Student: The target is a plasmid stabilization protein from Nocardioidaceae, and the site is a mostly helical face bordered by a strand.

Its sequence is: MTYQVVWADEALQSAEAYVDDDPIGLIQVFDTVDTLTETPRDVGAYAWGKDRYRLRVGRYRIIYVVEERRVTVAVIHLGRRSI

The starting antibody Fv is: VH: QVQLVQSGAEVKKPGASVKVSCKASGYTFTYFIINWMRQAPGQGLEWMGWISPSNGETTYADKFQGRVTFTLDTSISTAYMELSRLRSDDTAVYYCARNHNILRSLRNMKWGQGTLVTVSS VL: DVVMTQSPLSLPVTLGQPASISCRSSQSLVTKHGHNLLHWYLQKPGQSPQLLIYLASNRSWGVPDRFSGSGSGTDFTLKISRVEAEDVGVYYCMQAIQEPLTFGQGTKLEIK

Modelled complex:
Amino acid sequence: MTYQVVWADEALQSAEAYVDDDPIGLIQVFDTVDTLTETPRDVGAYAWGKDRYRLRVGRYRIIYVVEERRVTVAVIHLGRRSI
Amino acid sequence: QVQLVQSGAEVKKPGASVKVSCKASGYTFTYFIINWMRQAPGQGLEWMGWISPSNGETTYADKFQGRVTFTLDTSISTAYMELSRLRSDDTAVYYCARNHNILRSLRNMKWGQGTLVTVSS
Amino acid sequence: DVVMTQSPLSLPVTLGQPASISCRSSQSLVTKHGHNLLHWYLQKPGQSPQLLIYLASNRSWGVPDRFSGSGSGTDFTLKISRVEAEDVGVYYCMQAIQEPLTFGQGTKLEIK
Repeated sequence: MTYQVVWADEALQSAEAYVDDDPIGLIQVFDTVDTLTETPRDVGAYAWGKDRYRLRVGRYRIIYVVEERRVTVAVIHLGRRSI
Repeated sequence: QVQLVQSGAEVKKPGASVKVSCKASGYTFTYFIINWMRQAPGQGLEWMGWISPSNGETTYADKFQGRVTFTLDTSISTAYMELSRLRSDDTAVYYCARNHNILRSLRNMKWGQGTLVTVSS
Repeated sequence: DVVMTQSPLSLPVTLGQPASISCRSSQSLVTKHGHNLLHWYLQKPGQSPQLLIYLASNRSWGVPDRFSGSGSGTDFTLKISRVEAEDVGVYYCMQAIQEPLTFGQGTKLEIK
């Protein structure tokens, strides 16, 4: 079953803020998030609550929700560790 | 996995039109722009323009302005390229390729398998 | 338009030997943040192009480490440290600094 990935507006705004500074890191983020369509519970993701997950990609931390009824992975947060 | 699957080869006469389809899967269609390129036999690659599935915005390379139209059917995650008033030098393999809209300026694209269009009398 | 010039256009190589391909642009490909918007694609016989190197020097997923990219501004180089039979095909550089996107003429690598 293939899940669709959606991004909350605030998570997308964070990605837009990082892209000029760190395009390589954002490529890795989007490539990794794309894999969630096939494997929504990635082995590297830390479960937090029933359907809520944390995933680290380089210096980025992604929080997403798996909505089984909607066959959807919702990325609700993207952050970057500061210097 | 991300896939772009294009329609089959076509044979056309000069003056006709052709419409090539590009069906996307494995990603959220509206987050990625679709580029179109072509490659004449034994030649290099030529960019034709792009369309954004999120808002329908298009850009056409000047060479193709007025002859090419990009369209979408988002309900089936499919992009289309239509080239009109075909000439023999339009014979080429036509490719679709996608890149993320936020990463638009980077253009590190993933490509479909190509569609051969042959224009001959 | 940004003109992309590759050399050589034909590159016969003995198996196991190194290969080097040059790409030069008519204007700088560097962004104000220091990133070079130059990508390398390999088109194997009968296939569509596949991304090999992005942003001048970063290997795409699954690309062997015998491939490397270097250069900045207007001069870029793709190197293969030891050519293997599966490396046969046409190599293209592409600039993404401005529209229209433009490609080099291609370098056909073949085993002699």

How should I read the variants?

Tutor: Every structure and every change in binding here is a computer prediction, not a measurement. Each variant is built on the current lead and compared with it. H: and L: mark the antibody's heavy and light chains, each numbered sequentially, while target residues have no prefix.

Student: What does H:Y31M + H:N108W + L:L55W do? H:Y31 lies against V6 and W7 and hydrogen-bonds to the W7 backbone, H:N108 grazes I27, and L:L55 meets P23 and I24.

Tutor: It underperforms the starting design in silico. No reliable binding mode emerges, so there are no new contacts to inspect. Methionine lacks tyrosine's hydroxyl, and the tryptophans may crowd the helix, but these effects can't be separated.

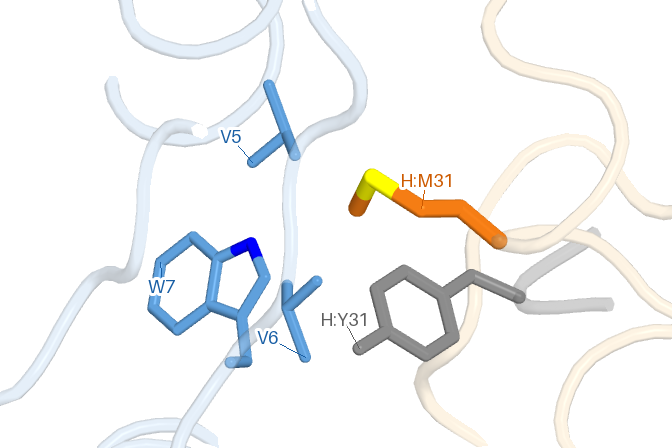
H:Y31M is shown beside V5, V6 and W7, with the old side chain gray, the new one orange and target residues blue. The close-ups each come from a single predicted structure, whose polar contacts are dashed; the text follows the consensus of the predictions, so the two can differ.

Student: And H:I102V? That CDR-H3 isoleucine rests against L12, A15, E16 and V19.

Tutor: This variant outperforms the start in silico and becomes the current lead. Valine keeps A15, E16 and V19 and trades L12 for F30. Being a carbon smaller but still branched and hydrophobic, it may settle more easily between the helices.

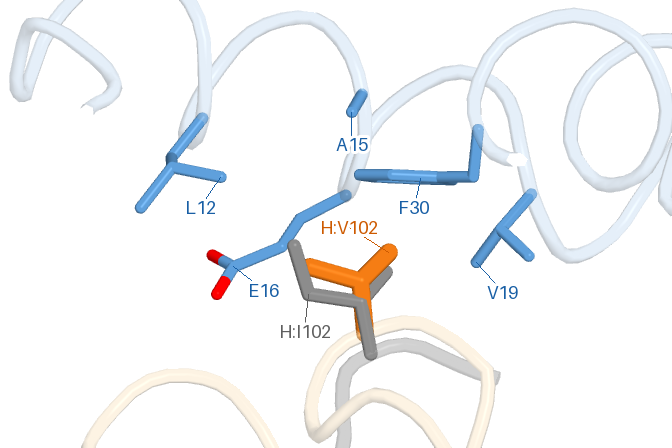
H:I102V is shown among target L12, A15, E16, V19 and F30.

Student: What about H:V102L + H:L103N + H:N108V? H:V102 occupies that patch, H:L103 contacts I27 and F30, and H:N108 touches I27.

Tutor: In silico it underperforms by a wide margin, and its placement on the target is uncertain. A polar asparagine facing I27 and F30 is a plausible cost, though either other edit could contribute.

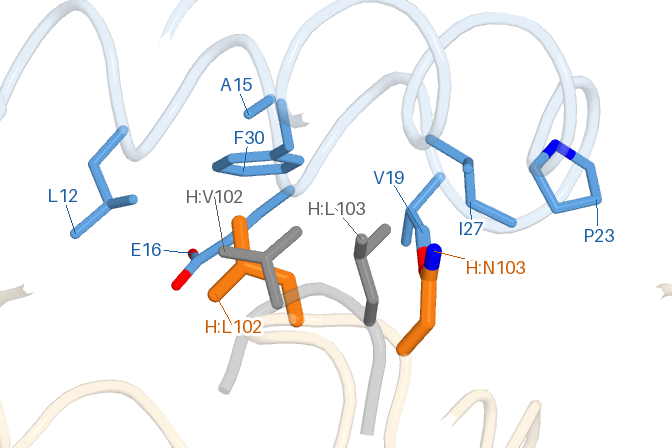
H:V102L + H:L103N is shown with target residues including V19, I27 and F30.

Student: Next is H:H100Y + L:H35Y. The CDR-H3 histidine touches F30, and the CDR-L1 histidine touches P23.

Tutor: The pair greatly outperforms the current lead in silico, and both edits carry forward. H:Y100 keeps F30 and reaches D34, forming a hydrogen bond, while L:Y35 stays on P23. H:L103 and H:L106 take over V19 from H:V102. The salt bridge from H:R98 to D34 disappears, as does the hydrogen bond from H:T28 to V5. Tyrosine at H:100 may suit a spot where an aromatic ring adjoins an acid, but neither edit is tested alone.

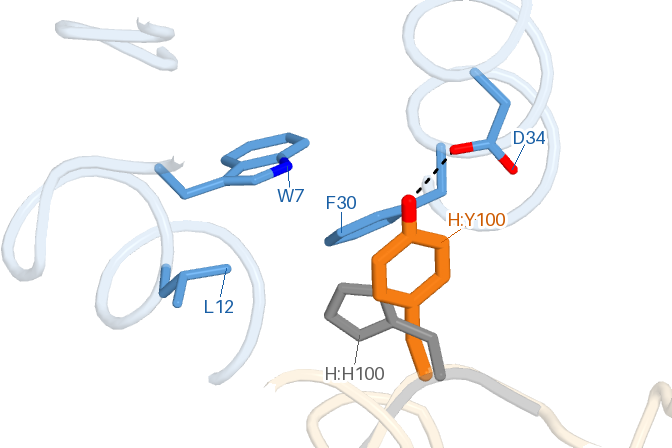
H:H100Y is shown with target W7, L12, F30 and D34.

Student: L:H33 in CDR-L1 sits against D20. How does L:H33K fare?

Tutor: It roughly matches the current lead in silico and isn't kept. Lysine touches D20 without forming a salt bridge, so an opposite charge nearby seems insufficient.

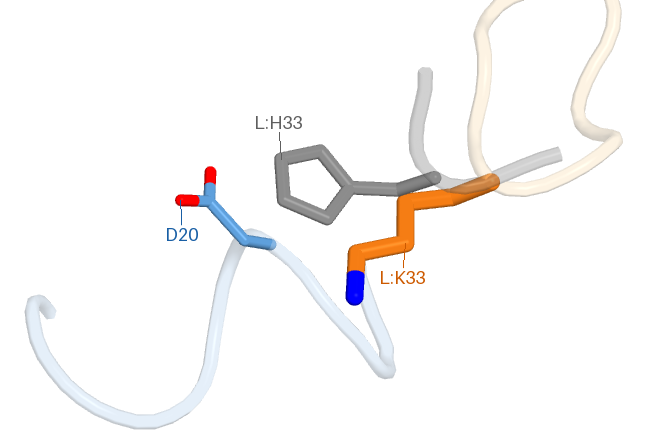
L:H33K is shown beside target D20.

Student: And H:N108H, where the CDR-H3 asparagine leans on I27?

Tutor: There is little change in silico, so the current lead stays. Histidine also leans on I27, apparently doing the same job.

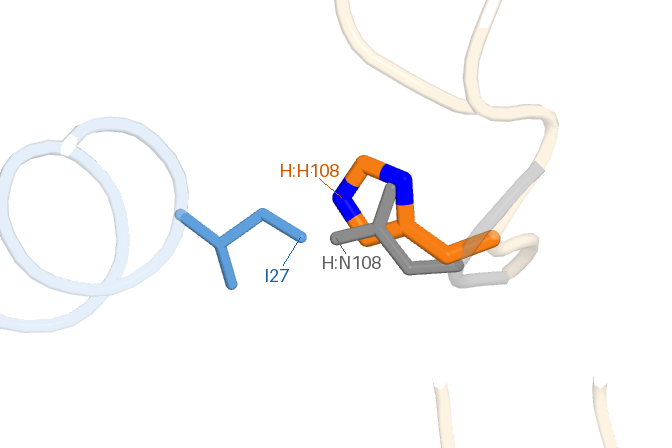
H:N108H is shown beside target I27.

Student: What happens with H:N108H + L:H33K, changing the partners of I27 and D20 together?

Tutor: The combination comes out level in silico and is set aside. Both contacts persist. The H:V2 backbone gains a hydrogen bond to D34 as H:Y100 loses its own, and H:V102 gains A15 as H:L106 leaves V19. These shifts may cancel.

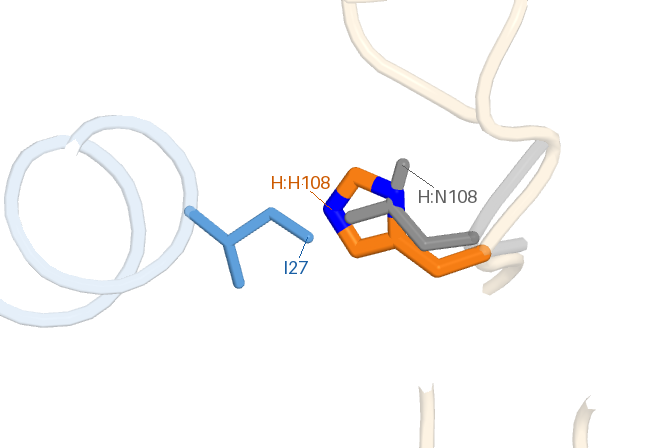
H:N108H, from this pair, is shown with target I27.

Student: How about H:S105D + L:H33K? The CDR-H3 serine has no consistent target partner, and L:H33 touches D20.

Tutor: Again it is about even in silico, and neither edit stays. The aspartate finds no stable partner, and the lysine only brushes D20. H:R98 regains its salt bridge, H:V102 reaches A15, L:W61 reaches D31, and H:L106 loses V19. Extra contacts need not improve predicted binding.

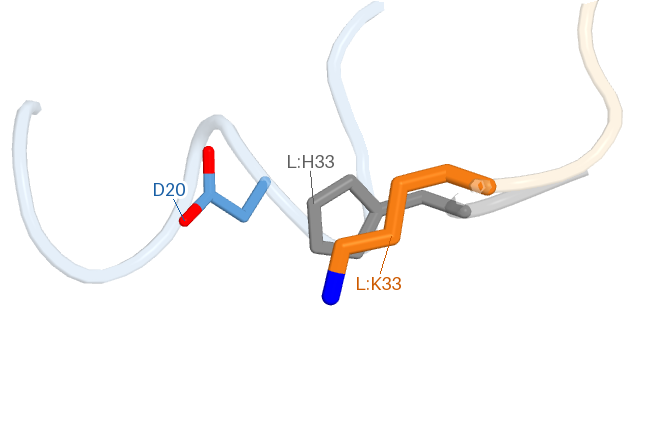
L:H33K, from this pair, is shown with target D20.

Student: Then H:V102I + H:L106F? In the current lead, the valine contacts L12, E16 and F30, and the leucine spans V19, P23 and I27.

Tutor: This one underperforms in silico. Isoleucine meets A15, E16, V19 and F30, but phenylalanine retains only P23. The H:R98 salt bridge returns and L:Y35 gains I24 and a hydrogen bond to the D21 backbone, without making up the difference. The rigid ring may fit poorly, and undoing the earlier valine edit may also cost something.

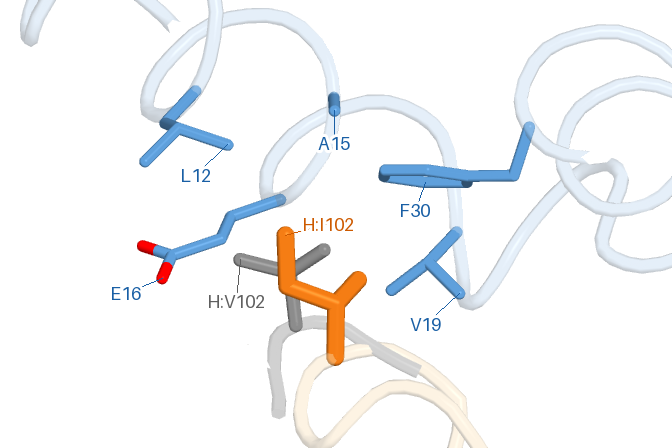
H:V102I is shown among target L12, A15, E16, V19 and F30.

Student: What of H:V102I + H:L103Y? Beside that same valine, H:L103 contacts V19, I27 and F30.

Tutor: It underperforms severely in silico, with no dependable model of the complex. Isoleucine at H:102 is compatible with a defined interface in other designs, so suspicion falls on the tyrosine, which may be too large or polar here. Both variants replacing H:L103 fare very poorly, although both carry other edits.

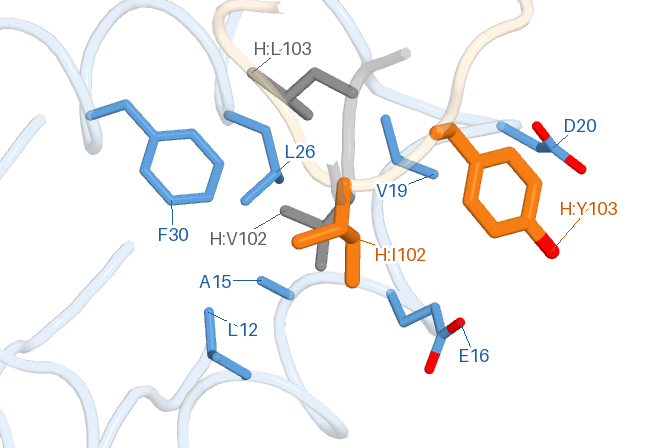
H:V102I + H:L103Y is shown with target residues including L12, V19, L26 and F30.

Student: And H:Y100F + L:N58W? H:Y100 touches F30 and hydrogen-bonds to D34, while L:N58 in CDR-L2 touches I24.

Tutor: The variant underperforms the current lead in silico. Phenylalanine keeps F30 but loses D34, and tryptophan stays on I24. H:V102 gains A15, L:L55 gains I24, and H:L106 loses V19. The missing hydroxyl, the tryptophan's bulk or both could be responsible.

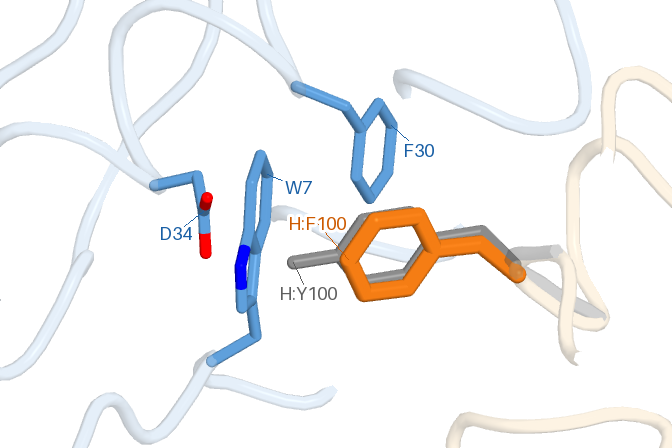
H:Y100F is shown with target W7, F30 and D34.

Student: Consider H:Y31L + H:Y100K + L:H33Y. H:Y31 in CDR-H1 contacts V6, W7 and L12 and bonds to the W7 backbone. H:Y100 meets F30 and D34, and L:H33 meets D20.

Tutor: In silico it underperforms heavily, and the antibody can't be placed with confidence. Lysine could complement D34 in principle, but may be a poor substitute for a ring against F30. With simultaneous edits, that remains a guess.

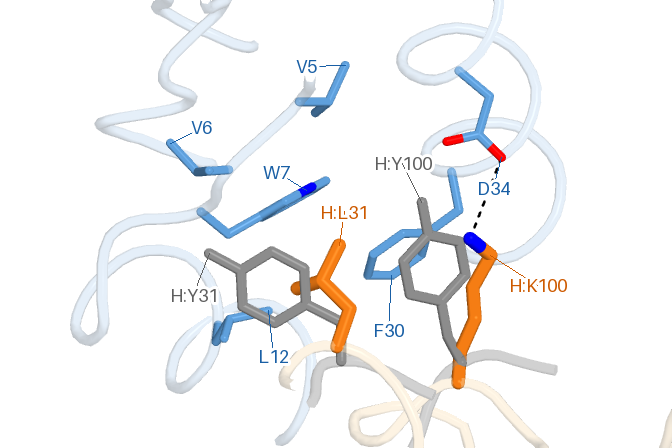
H:Y31L + H:Y100K is shown with target V5, V6, W7, L12, F30 and D34.

Student: What does L:N58I do alone, given that the asparagine lies against I24?

Tutor: It underperforms in silico. Isoleucine still touches I24, but L:Y54 no longer does. The branched side chain may disturb its neighbor's packing, despite looking like a natural hydrophobic partner for I24.

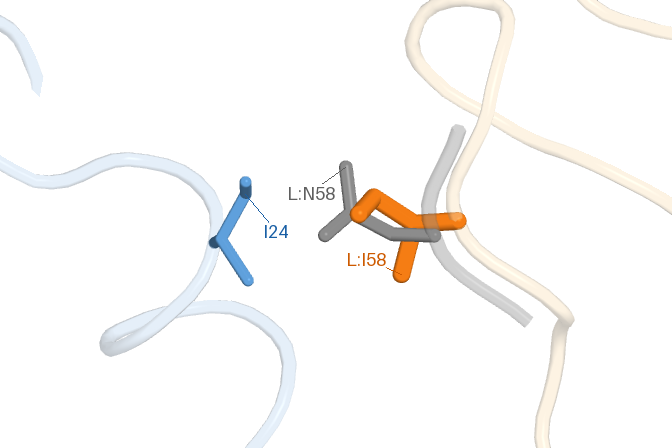
L:N58I is shown beside target I24.

Student: That framework residue, L:Y54, covers I24 and I27. What about L:Y54F?

Tutor: It ties with the current lead in silico and isn't adopted. Phenylalanine keeps both contacts, L:L55 gains the same partners, and the H:R98 salt bridge returns. The hydroxyl appears dispensable in this setting.

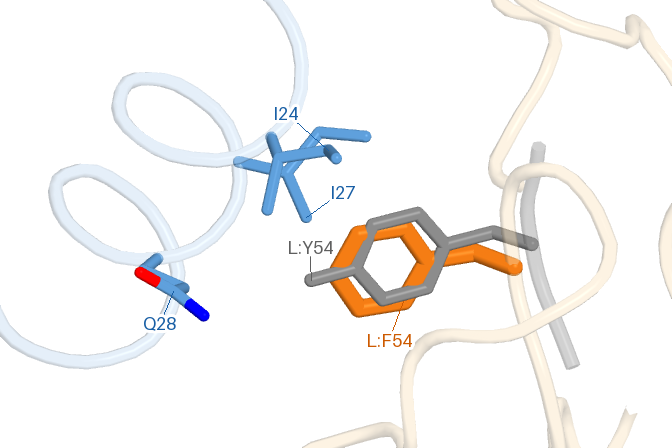
L:Y54F is shown with target I24, I27 and Q28.

Student: And L:N58I + L:I97L? L:N58 touches I24, whereas L:I97 in CDR-L3 has no lasting contact with the target.

Tutor: Together they underperform in silico. L:I58 remains on I24, and L:L97 finds no regular partner. H:R98 bridges to D34 and L:L55 gains I24, while H:L106 loses V19. The contacts offer no clear explanation, but the result echoes L:N58I alone.

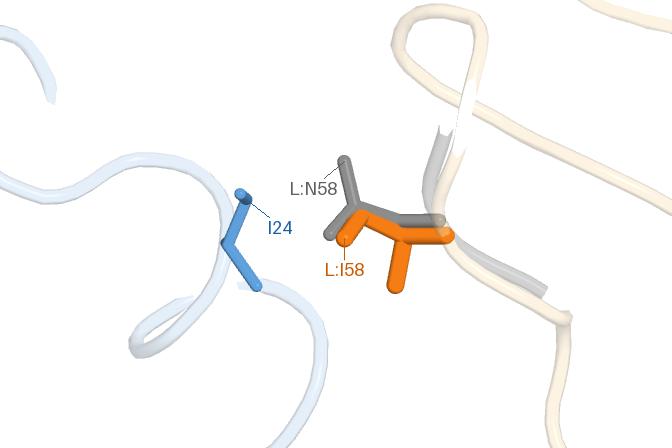
L:N58I, from this pair, is shown with target I24.

Student: How does H:F32A + H:N108H + L:H33K do? H:F32 in CDR-H1 makes no persistent target contact, and the others touch I27 and D20, respectively.

Tutor: It outperforms the current lead in silico, and all three edits carry forward. H:H108 keeps I27 and now hydrogen-bonds to D31, L:K33 skims D20, and H:A32 has no stable partner. H:R98 regains D34 and H:V102 adds A15 and V19, while H:Y31 lets go of V6 and W7. The other two edits were neutral as a pair, so H:F32A makes the difference, at least in their company. Removing its ring may let the heavy-chain loops settle toward the helices.

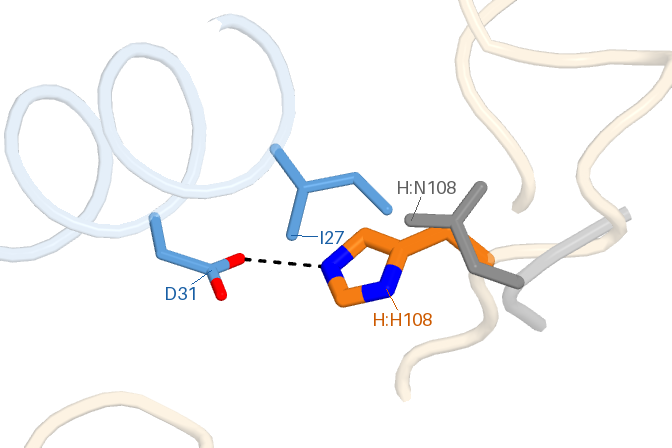
H:N108H is shown with target I27 and D31.

Student: What about L:Y35L, where the tyrosine rests on P23?

Tutor: The two designs are on a par in silico, so tyrosine stays. Leucine also covers P23. L:K33 gains a hydrogen bond to the D20 backbone, L:Y54 loses one to the I24 backbone, and L:L55 leaves P23 and I24. This position doesn't seem to require a ring.

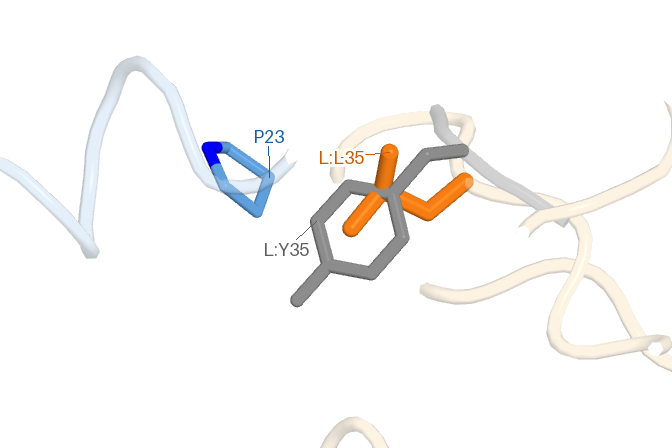
L:Y35L is shown beside target P23.

Student: Which design comes out best overall?

Tutor: The one carrying H:F32A + H:H100Y + H:I102V + H:N108H + L:H33K + L:H35Y. It far outperforms the start in silico, and its interface is predicted with confidence.

Its sequence is: VH: QVQLVQSGAEVKKPGASVKVSCKASGYTFTYAIINWMRQAPGQGLEWMGWISPSNGETTYADKFQGRVTFTLDTSISTAYMELSRLRSDDTAVYYCARNYNVLRSLRHMKWGQGTLVTVSS VL: DVVMTQSPLSLPVTLGQPASISCRSSQSLVTKKGYNLLHWYLQKPGQSPQLLIYLASNRSWGVPDRFSGSGSGTDFTLKISRVEAEDVGVYYCMQAIQEPLTFGQGTKLEIK

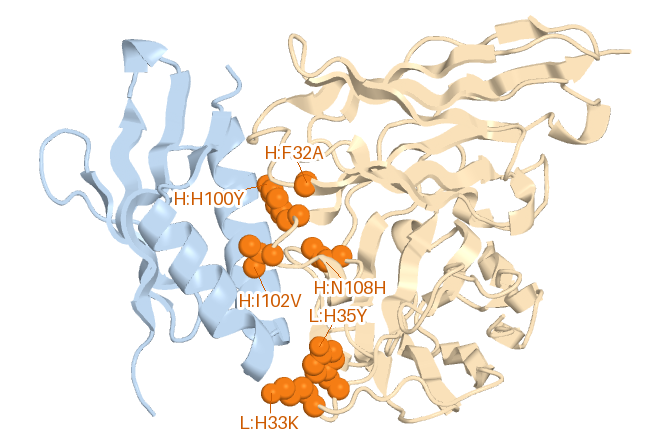
The whole final complex is shown with the target pale blue, the binder pale orange and side chains that differ from the start as orange spheres.

Student: So what does this target want from a binder?

Tutor: The predictions favor compact hydrophobic side chains in CDR-H3. H:V102 sits among L12, A15, E16, V19 and F30, H:L103 meets L26, I27 and F30, and H:L106 covers P23 and I27. Alongside them, polar groups answer the target's acids: H:Y100 lies on F30 and hydrogen-bonds to D34, H:R98 forms a salt bridge with D34, and H:H108 bonds to D31 when H:32 is a small alanine.

The light chain covers P23, I24 and I27 with an aromatic ring at L:54, leucine at L:55, asparagine at L:58, and tyrosine or leucine at L:35. Histidine and lysine serve about equally at L:33.

The predictions argue against isoleucine at L:58 and prefer valine to isoleucine at H:102. More tentatively, because those edits come in groups, they discourage polar or bulky replacements for H:L103, large rings at H:106 or L:58, and giving up the tyrosine at H:100.